# Mutating a minibinder against Streptomyces glyoxalase

The target was a glyoxalase from Streptomyces.

Target sequence: MTILKTYARLWSDDLDRALPLLEELTGEQPHLRMAFEEVALAAIGDFLVIAGPAEERARYGHGSATVVVDDLDALLTTLAYAGAVITTPATPGPTGRFLYARHADGTEIEYVEWTPELVRRIIRP

Starting binder sequence: GEVEEKEEEIYFDVDADNSFFKKDKKFTLEYLDEDDNTVEIDFEVLSVSDGTARVLATTRTYR

Predicted starting complex, target first:
Amino acid sequence: MTILKTYARLWSDDLDRALPLLEELTGEQPHLRMAFEEVALAAIGDFLVIAGPAEERARYGHGSATVVVDDLDALLTTLAYAGAVITTPATPGPTGRFLYARHADGTEIEYVEWTPELVRRIIRP
Amino acid sequence: GEVEEKEEEIYFDVDADNSFFKKDKKFTLEYLDEDDNTVEIDFEVLSVSDGTARVLATTRTYR
Repeated sequence: MTILKTYARLWSDDLDRALPLLEELTGEQPHLRMAFEEVALAAIGDFLVIAGPAEERARYGHGSATVVVDDLDALLTTLAYAGAVITTPATPGPTGRFLYARHADGTEIEYVEWTPELVRRIIRP
Repeated sequence: GEVEEKEEEIYFDVDADNSFFKKDKKFTLEYLDEDDNTVEIDFEVLSVSDGTARVLATTRTYR
């Protein structure tokens, strides 16, 4: 099991207002976007911006990072051995399967296993 | 100039009670491929039967 990429999560009211500074700081354009209802997400550099009205984006505000791994089942074994608690079970989503885990120290992280297509496009372009 | 668009449809099933995909919700994912074409995937739940949700993922590629 390997961590392929780690994103620091940022919350914003408006993706278009958040992105210009991040584009300047990273020298990059977003490499992944998602939209559903009034929530829009953009991945840029090592940041994941979660944008929308505060009430709408709060549904995703309980993790401090999003960590992409190559094997979510192997990760579950490691988390169990380390005493972590699974707060959202492995769930199919648009980018692949994701879960939330709270580590023994109280840190909560979203872990995701991306589809092979996304890994090829974003991690190994 | 003209914009080339390719479209691919993929169907898949997920547990209706344990998935991000919900009936009547629209989801869009977008990224750039190796040639800087925009790849856009729209996800739609077509039906829910016997605890299984059938999802259509429609991928469009354009410049």

Every structure and binding outcome here was predicted by computation rather than measured.

## Ser19 to Glu and Phe20 to Leu

Mutating the binder's Ser19 to Glu and Phe20 to Leu was predicted to impair binding severely. Both sat in a loop, where Ser19 only grazed the target but Phe20 rested against target Phe36, Gly93, Pro94 and Phe98. The variant could not be placed reliably, so blaming the lost ring is an inference.

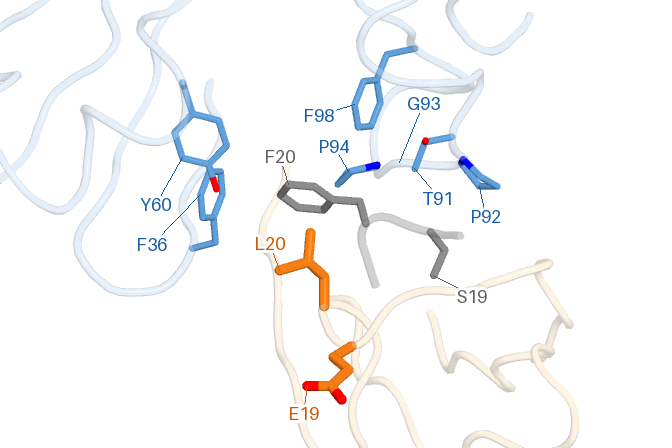
Phe20 to Leu and Ser19 to Glu overlaid on the earlier pose near target Phe36, Pro92 and Phe98, with old side chains gray, new ones orange and target residues blue. Here and below, any dashes link polar atoms that lie close in one sampled model; the text goes by what most predictions agree on, which may be fewer bonds.

## Leu32 to Pro and Phe43 to Ile

With Leu32 to Pro and Phe43 to Ile, computed binding was essentially unchanged, and the start remained the running best. Proline, in the second strand, made fuller contact with target His31, while isoleucine, in the third, still met target Pro94. That contact apparently did not require an aromatic ring.

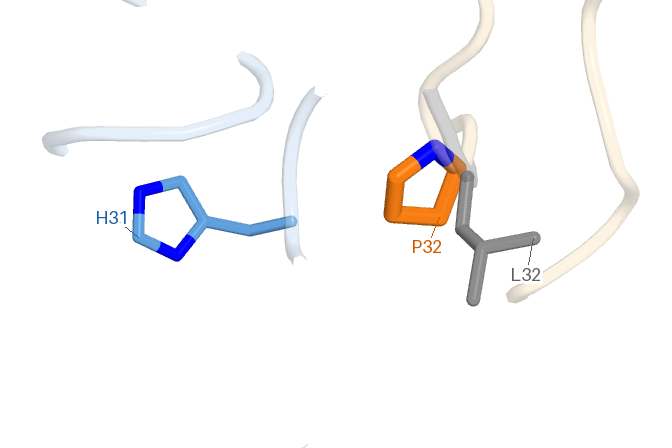
Leu32 to Pro beside target His31.

## Val14 to Tyr and Asp33 to Glu

Predicted affinity was far lower after Val14 to Tyr and Asp33 to Glu. Val14 had leaned from its loop onto target Pro92, and Asp33 had brushed target Arg121. Tyrosine may have been too bulky, but no dependable complex emerged to show which mutation mattered.

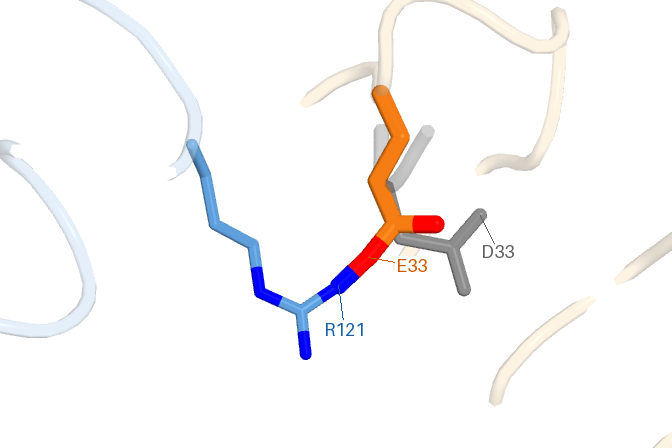
Asp33 to Glu beside target Arg121.

## Phe20 to Asn and Glu30 to Lys

Phe20 to Asn with Glu30 to Lys sent computed binding sharply down. Asparagine put a small polar group where a ring had met the target's aromatic residues. Glu30 had bonded to target Arg33 through the backbone, and lysine may have brought like charges together there. The binder's position was too uncertain to check either idea.

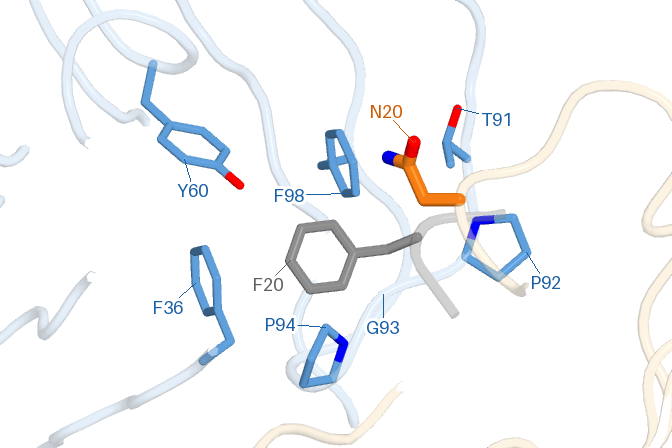
Phe20 to Asn overlaid on the earlier pose near target Phe36, Pro94 and Phe98.

## Glu30 to Trp and Leu32 to Tyr

Glu30 to Trp and Leu32 to Tyr were predicted to improve binding, and this design became the running best. Trp30 kept the second strand's backbone hydrogen bond to target Arg33 and added packing across target Arg33, Met34 and Ala35. Tyr32 made only glancing contacts. A broad ring covering the target's strand is a plausible source of the gain, although the two mutations were not separated.

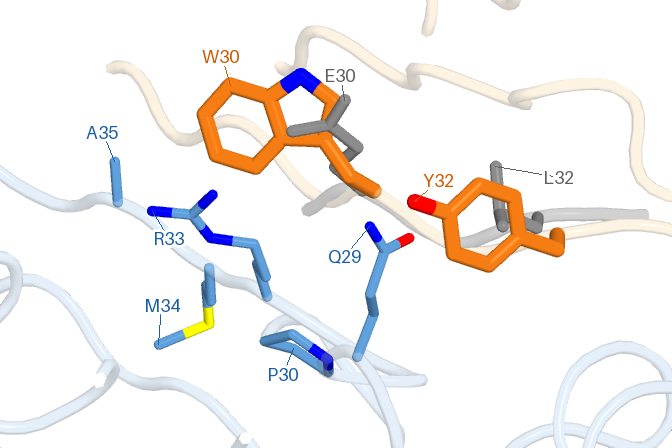
Glu30 to Trp and Leu32 to Tyr with target Gln29, Pro30, Arg33, Met34 and Ala35.

## Phe12 to Val and Arg63 to Asp

Adding Phe12 to Val and Arg63 to Asp raised predicted affinity, and both were carried forward. In the first strand, valine touched target Pro92 just as phenylalanine had. Position 63, at the binder's end, had no persistent target contact in either form. The contacts do not explain this gain.

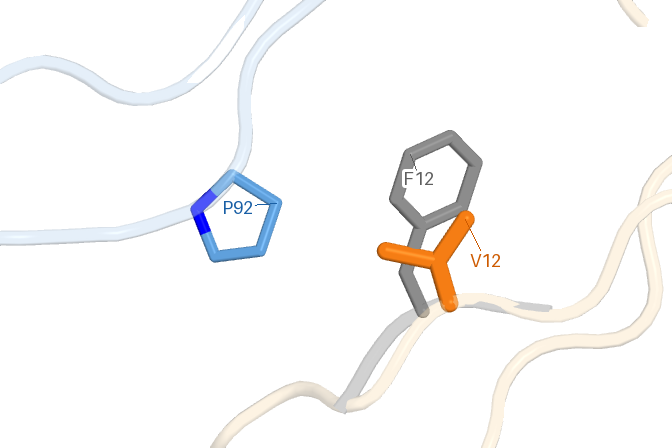
Phe12 to Val beside target Pro92.

## Leu29 to Ser and Glu34 to Val

The design with Leu29 to Ser and Glu34 to Val was far inferior to the running best by the score. Leu29, in the second strand, had nestled against target Met34, Pro94 and Thr95, while Glu34, in a loop, had formed a salt bridge with target Arg121. Serine offers little nonpolar surface and valine no charge, which may be why no reliable binding mode appeared.

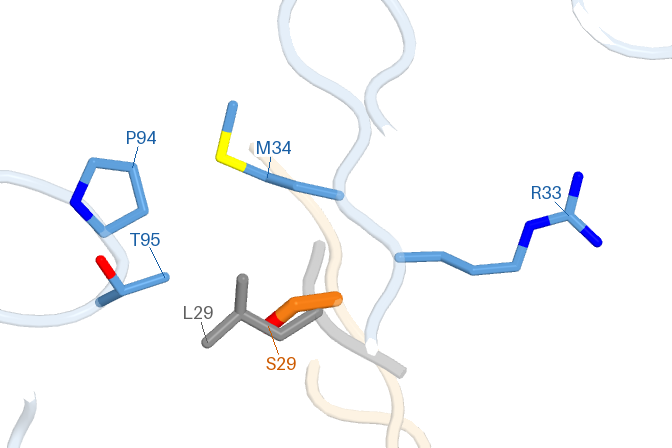
Leu29 to Ser overlaid on the earlier pose near target Met34, Pro94 and Thr95.

## Leu29 to Phe and Glu34 to Phe

Computed binding fell steeply with Leu29 to Phe and Glu34 to Phe. Position 29 stayed hydrophobic this time, yet the complex was again uncertain. A rigid ring may not fit leucine's place beside target Met34, or losing the charge opposite target Arg121 may have been costly in itself.

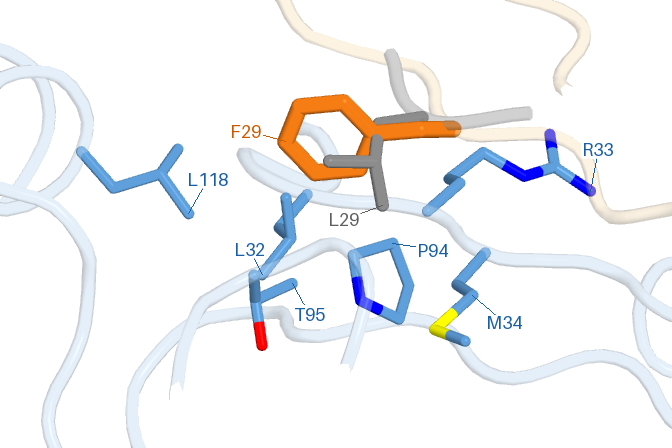
Leu29 to Phe among target Leu32, Met34, Pro94 and Thr95.

## Phe20 to Leu and Leu29 to Gln

Combining Phe20 to Leu with Leu29 to Gln was predicted to impair binding greatly. Both original side chains had pressed against target Pro94 and nearby hydrophobic residues. Shrinking one and making the other polar probably weakened this shared core, though there was no trustworthy structure to inspect.

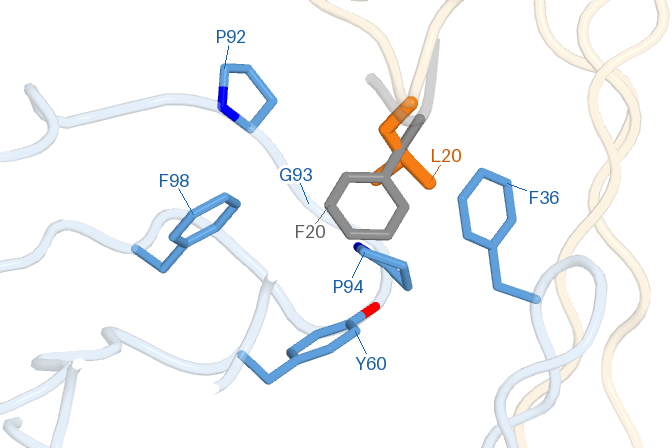
Phe20 to Leu overlaid on the earlier pose near target Phe36, Pro94 and Phe98.

## Phe20 to Ser and Lys26 to Gly

Phe20 to Ser and Lys26 to Gly gave much lower predicted affinity. Ser20 hydrogen-bonded to the backbone of target Pro92 but gave up the ring's contacts with target Phe36, Pro94 and Phe98, apparently a poor trade. Lys26 had hardly engaged the target, although a flexible glycine there may have loosened the second strand.

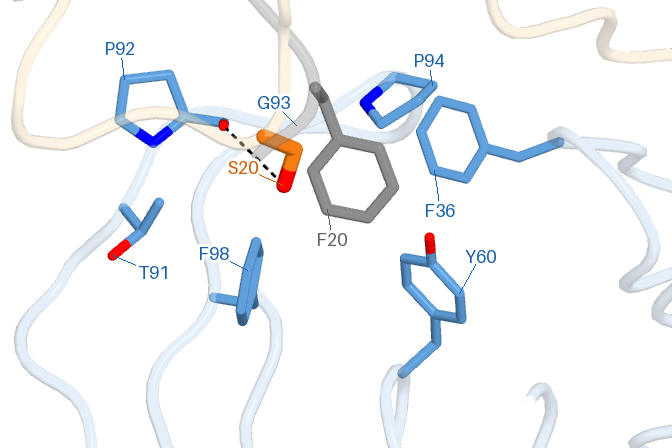
Phe20 to Ser near target Phe36, Pro92, Pro94 and Phe98.

## Leu29 to Ile and Glu34 to Leu

After Leu29 to Ile and Glu34 to Leu, computed binding dropped a long way. Isoleucine, which branches closer to the backbone, still reached target Met34 but lost target Pro94 and Thr95. Leu34 exchanged the salt bridge for contact with target Pro125. Hydrophobicity alone seemed unable to replace the original combination of shape and charge.

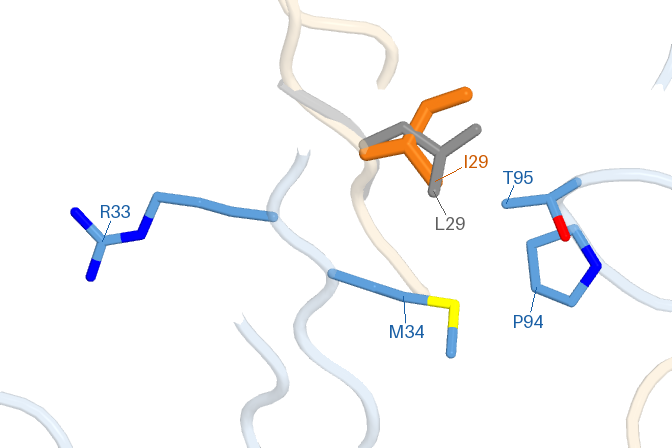
Leu29 to Ile near target Met34, Pro94 and Thr95.

## Phe20 to Leu and Thr28 to Ser

Phe20 to Leu with Thr28 to Ser was inferior by the score. Leu20 retained target Phe98 but no longer reached target Phe36 or Pro94, and binder Asn18 lost its hydrogen bonds to the target. Ser28 preserved the backbone bond to target Ala35, making the smaller side chain at position 20 the likelier cause.

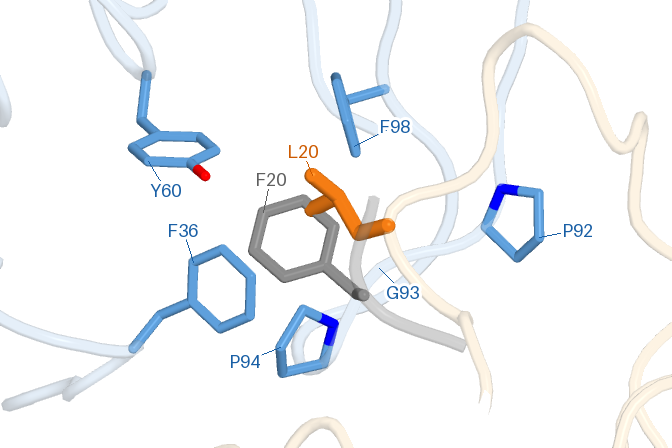
Phe20 to Leu near target Phe36, Pro94 and Phe98.

## Phe27 to Val and Thr28 to Tyr

Predicted affinity was lower with Phe27 to Val and Thr28 to Tyr, both in the second strand. Val27 kept contact with target Phe36 and Pro94 and added Met34, while Tyr28 lay against target Ala35 with its backbone bond intact. However, binder Lys25 lost its salt bridge to target Glu37, and binder Leu29 left target Met34. These losses may have outweighed the local gains.

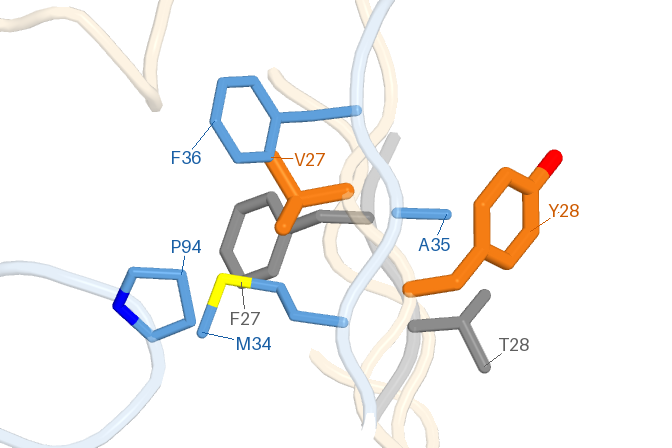
Phe27 to Val and Thr28 to Tyr with target Met34, Ala35, Phe36 and Pro94.

## Phe27 to Gly and Leu29 to Ala

Phe27 to Gly and Leu29 to Ala were predicted to impair binding heavily. Together the old side chains had covered target Met34, Phe36, Pro94 and Thr95 from one face of the strand. Glycine and alanine probably left too little to fill that surface, and the binder found no convincing position.

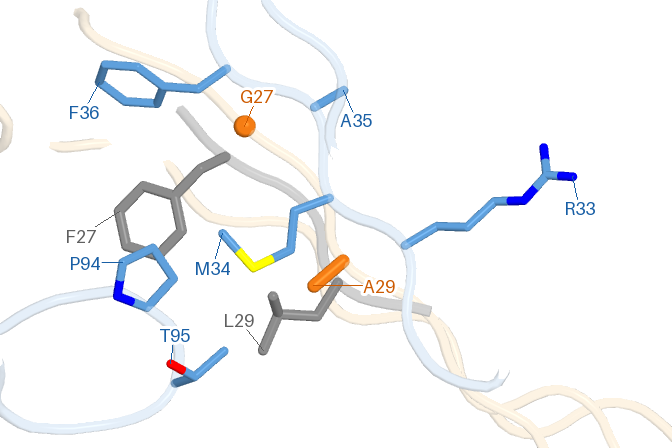
Phe27 to Gly and Leu29 to Ala near target Met34, Phe36, Pro94 and Thr95.

## Asn18 to Trp and Phe21 to Gln

The loop mutations Asn18 to Trp and Phe21 to Gln brought computed binding far down. Trp18 reached target Phe36 and Tyr60 but forfeited hydrogen bonds to target Thr91 and Pro92. Gln21 let go of target Pro92 and Gly93. Binder Phe20 also lost target Phe36 and Phe98, suggesting that tryptophan competed for its space.

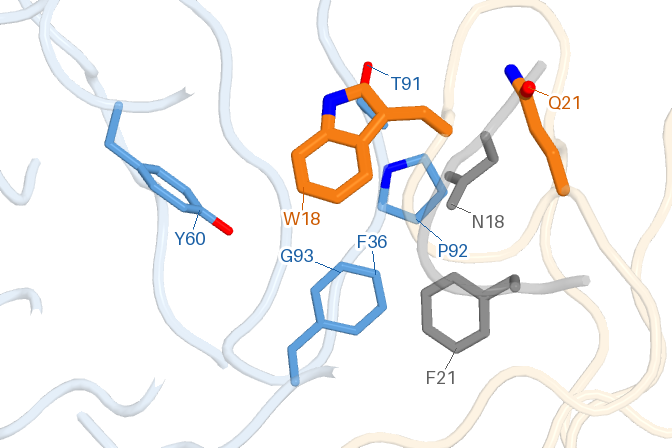
Asn18 to Trp and Phe21 to Gln with target Phe36, Tyr60, Thr91, Pro92 and Gly93.

## Phe27 to Ile and Asp33 to Glu

Phe27 to Ile plus Asp33 to Glu lowered predicted affinity. Like valine, Ile27 touched target Met34, Phe36 and Pro94, but it may have matched them less well than a flat ring. Glu33 formed a salt bridge with target Arg121 while binder Glu34 lost its own, so the charge pair merely moved.

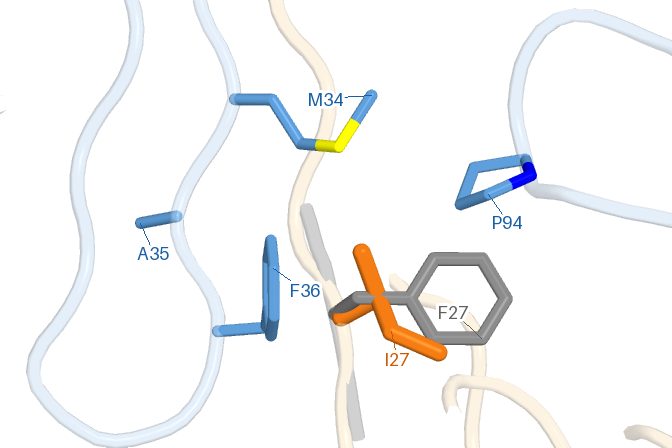
Phe27 to Ile near target Met34, Phe36 and Pro94.

## Asp33 to Asn and Ile41 to Glu

Computed binding went up with Asp33 to Asn and Ile41 to Glu, making this the running best. Asn33 only skimmed target Arg121, as aspartate had, and position 41 in the third strand had no lasting target contact before or after. Binder Val14 gained contact with target Pro92, while binder Tyr31 lost a hydrogen bond to target Glu117. These shifts offer no clear explanation.

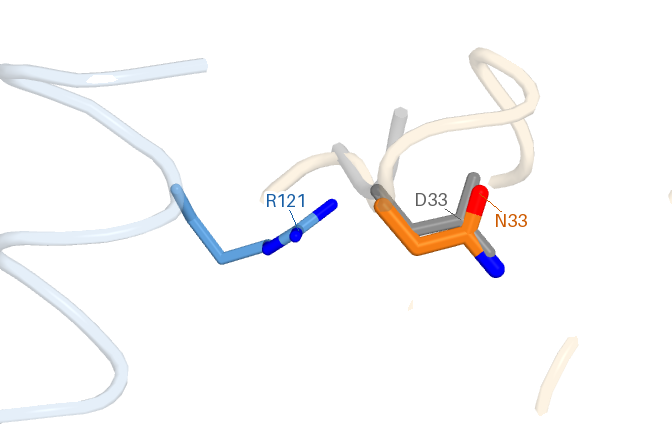
Asp33 to Asn beside target Arg121.

## The final design

The best design overall carried Phe12 to Val, Glu30 to Trp, Leu32 to Tyr, Asp33 to Asn, Ile41 to Glu and Arg63 to Asp. It was far superior to the start by the score, with a confidently predicted interface.

Final sequence: GEVEEKEEEIYVDVDADNSFFKKDKKFTLWYYNEDDNTVEEDFEVLSVSDGTARVLATTRTYD

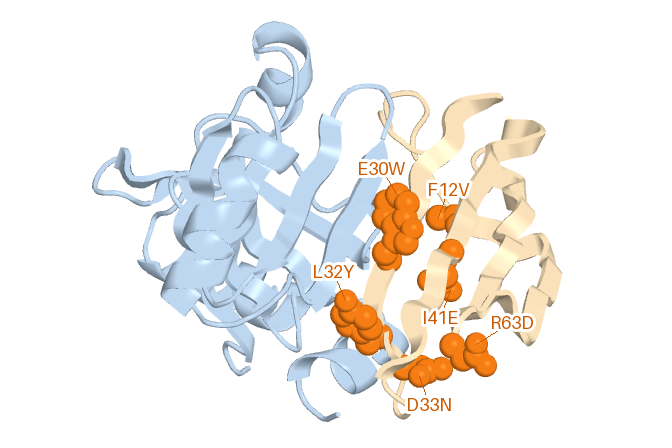
The final complex, with the target pale blue, the binder pale orange and side chains that differ from the start as orange spheres.

## What this target wants from a binder

The predictions favored a hydrophobic core on the binder: Phe20 against target Phe36, Tyr60, Pro94 and Phe98, Phe27 against target Phe36 and Pro94, and Leu29 against target Met34 and Pro94. Alongside it, binder positions 28 and 30 made backbone hydrogen bonds to target Ala35 and Arg33, with a broad tryptophan at 30 covering that strand.

Around the core, the favored design set nonpolar Val12, Val14 and Phe21 against target Pro92, used a small polar Asn18 to bond with target Thr91 and Pro92, and laid Tyr31 against target Leu32, Leu118 and Arg121. Binder Lys25 and Glu34 supplied opposite charges for target Glu37 and Arg121.

Because mutations came in pairs, individual effects remain inferences. Still, the predictions argued against removing the rings at binder positions 20, 21 and 27, replacing Leu29 even with isoleucine, making position 34 hydrophobic, or putting large aromatics at 14 and 18.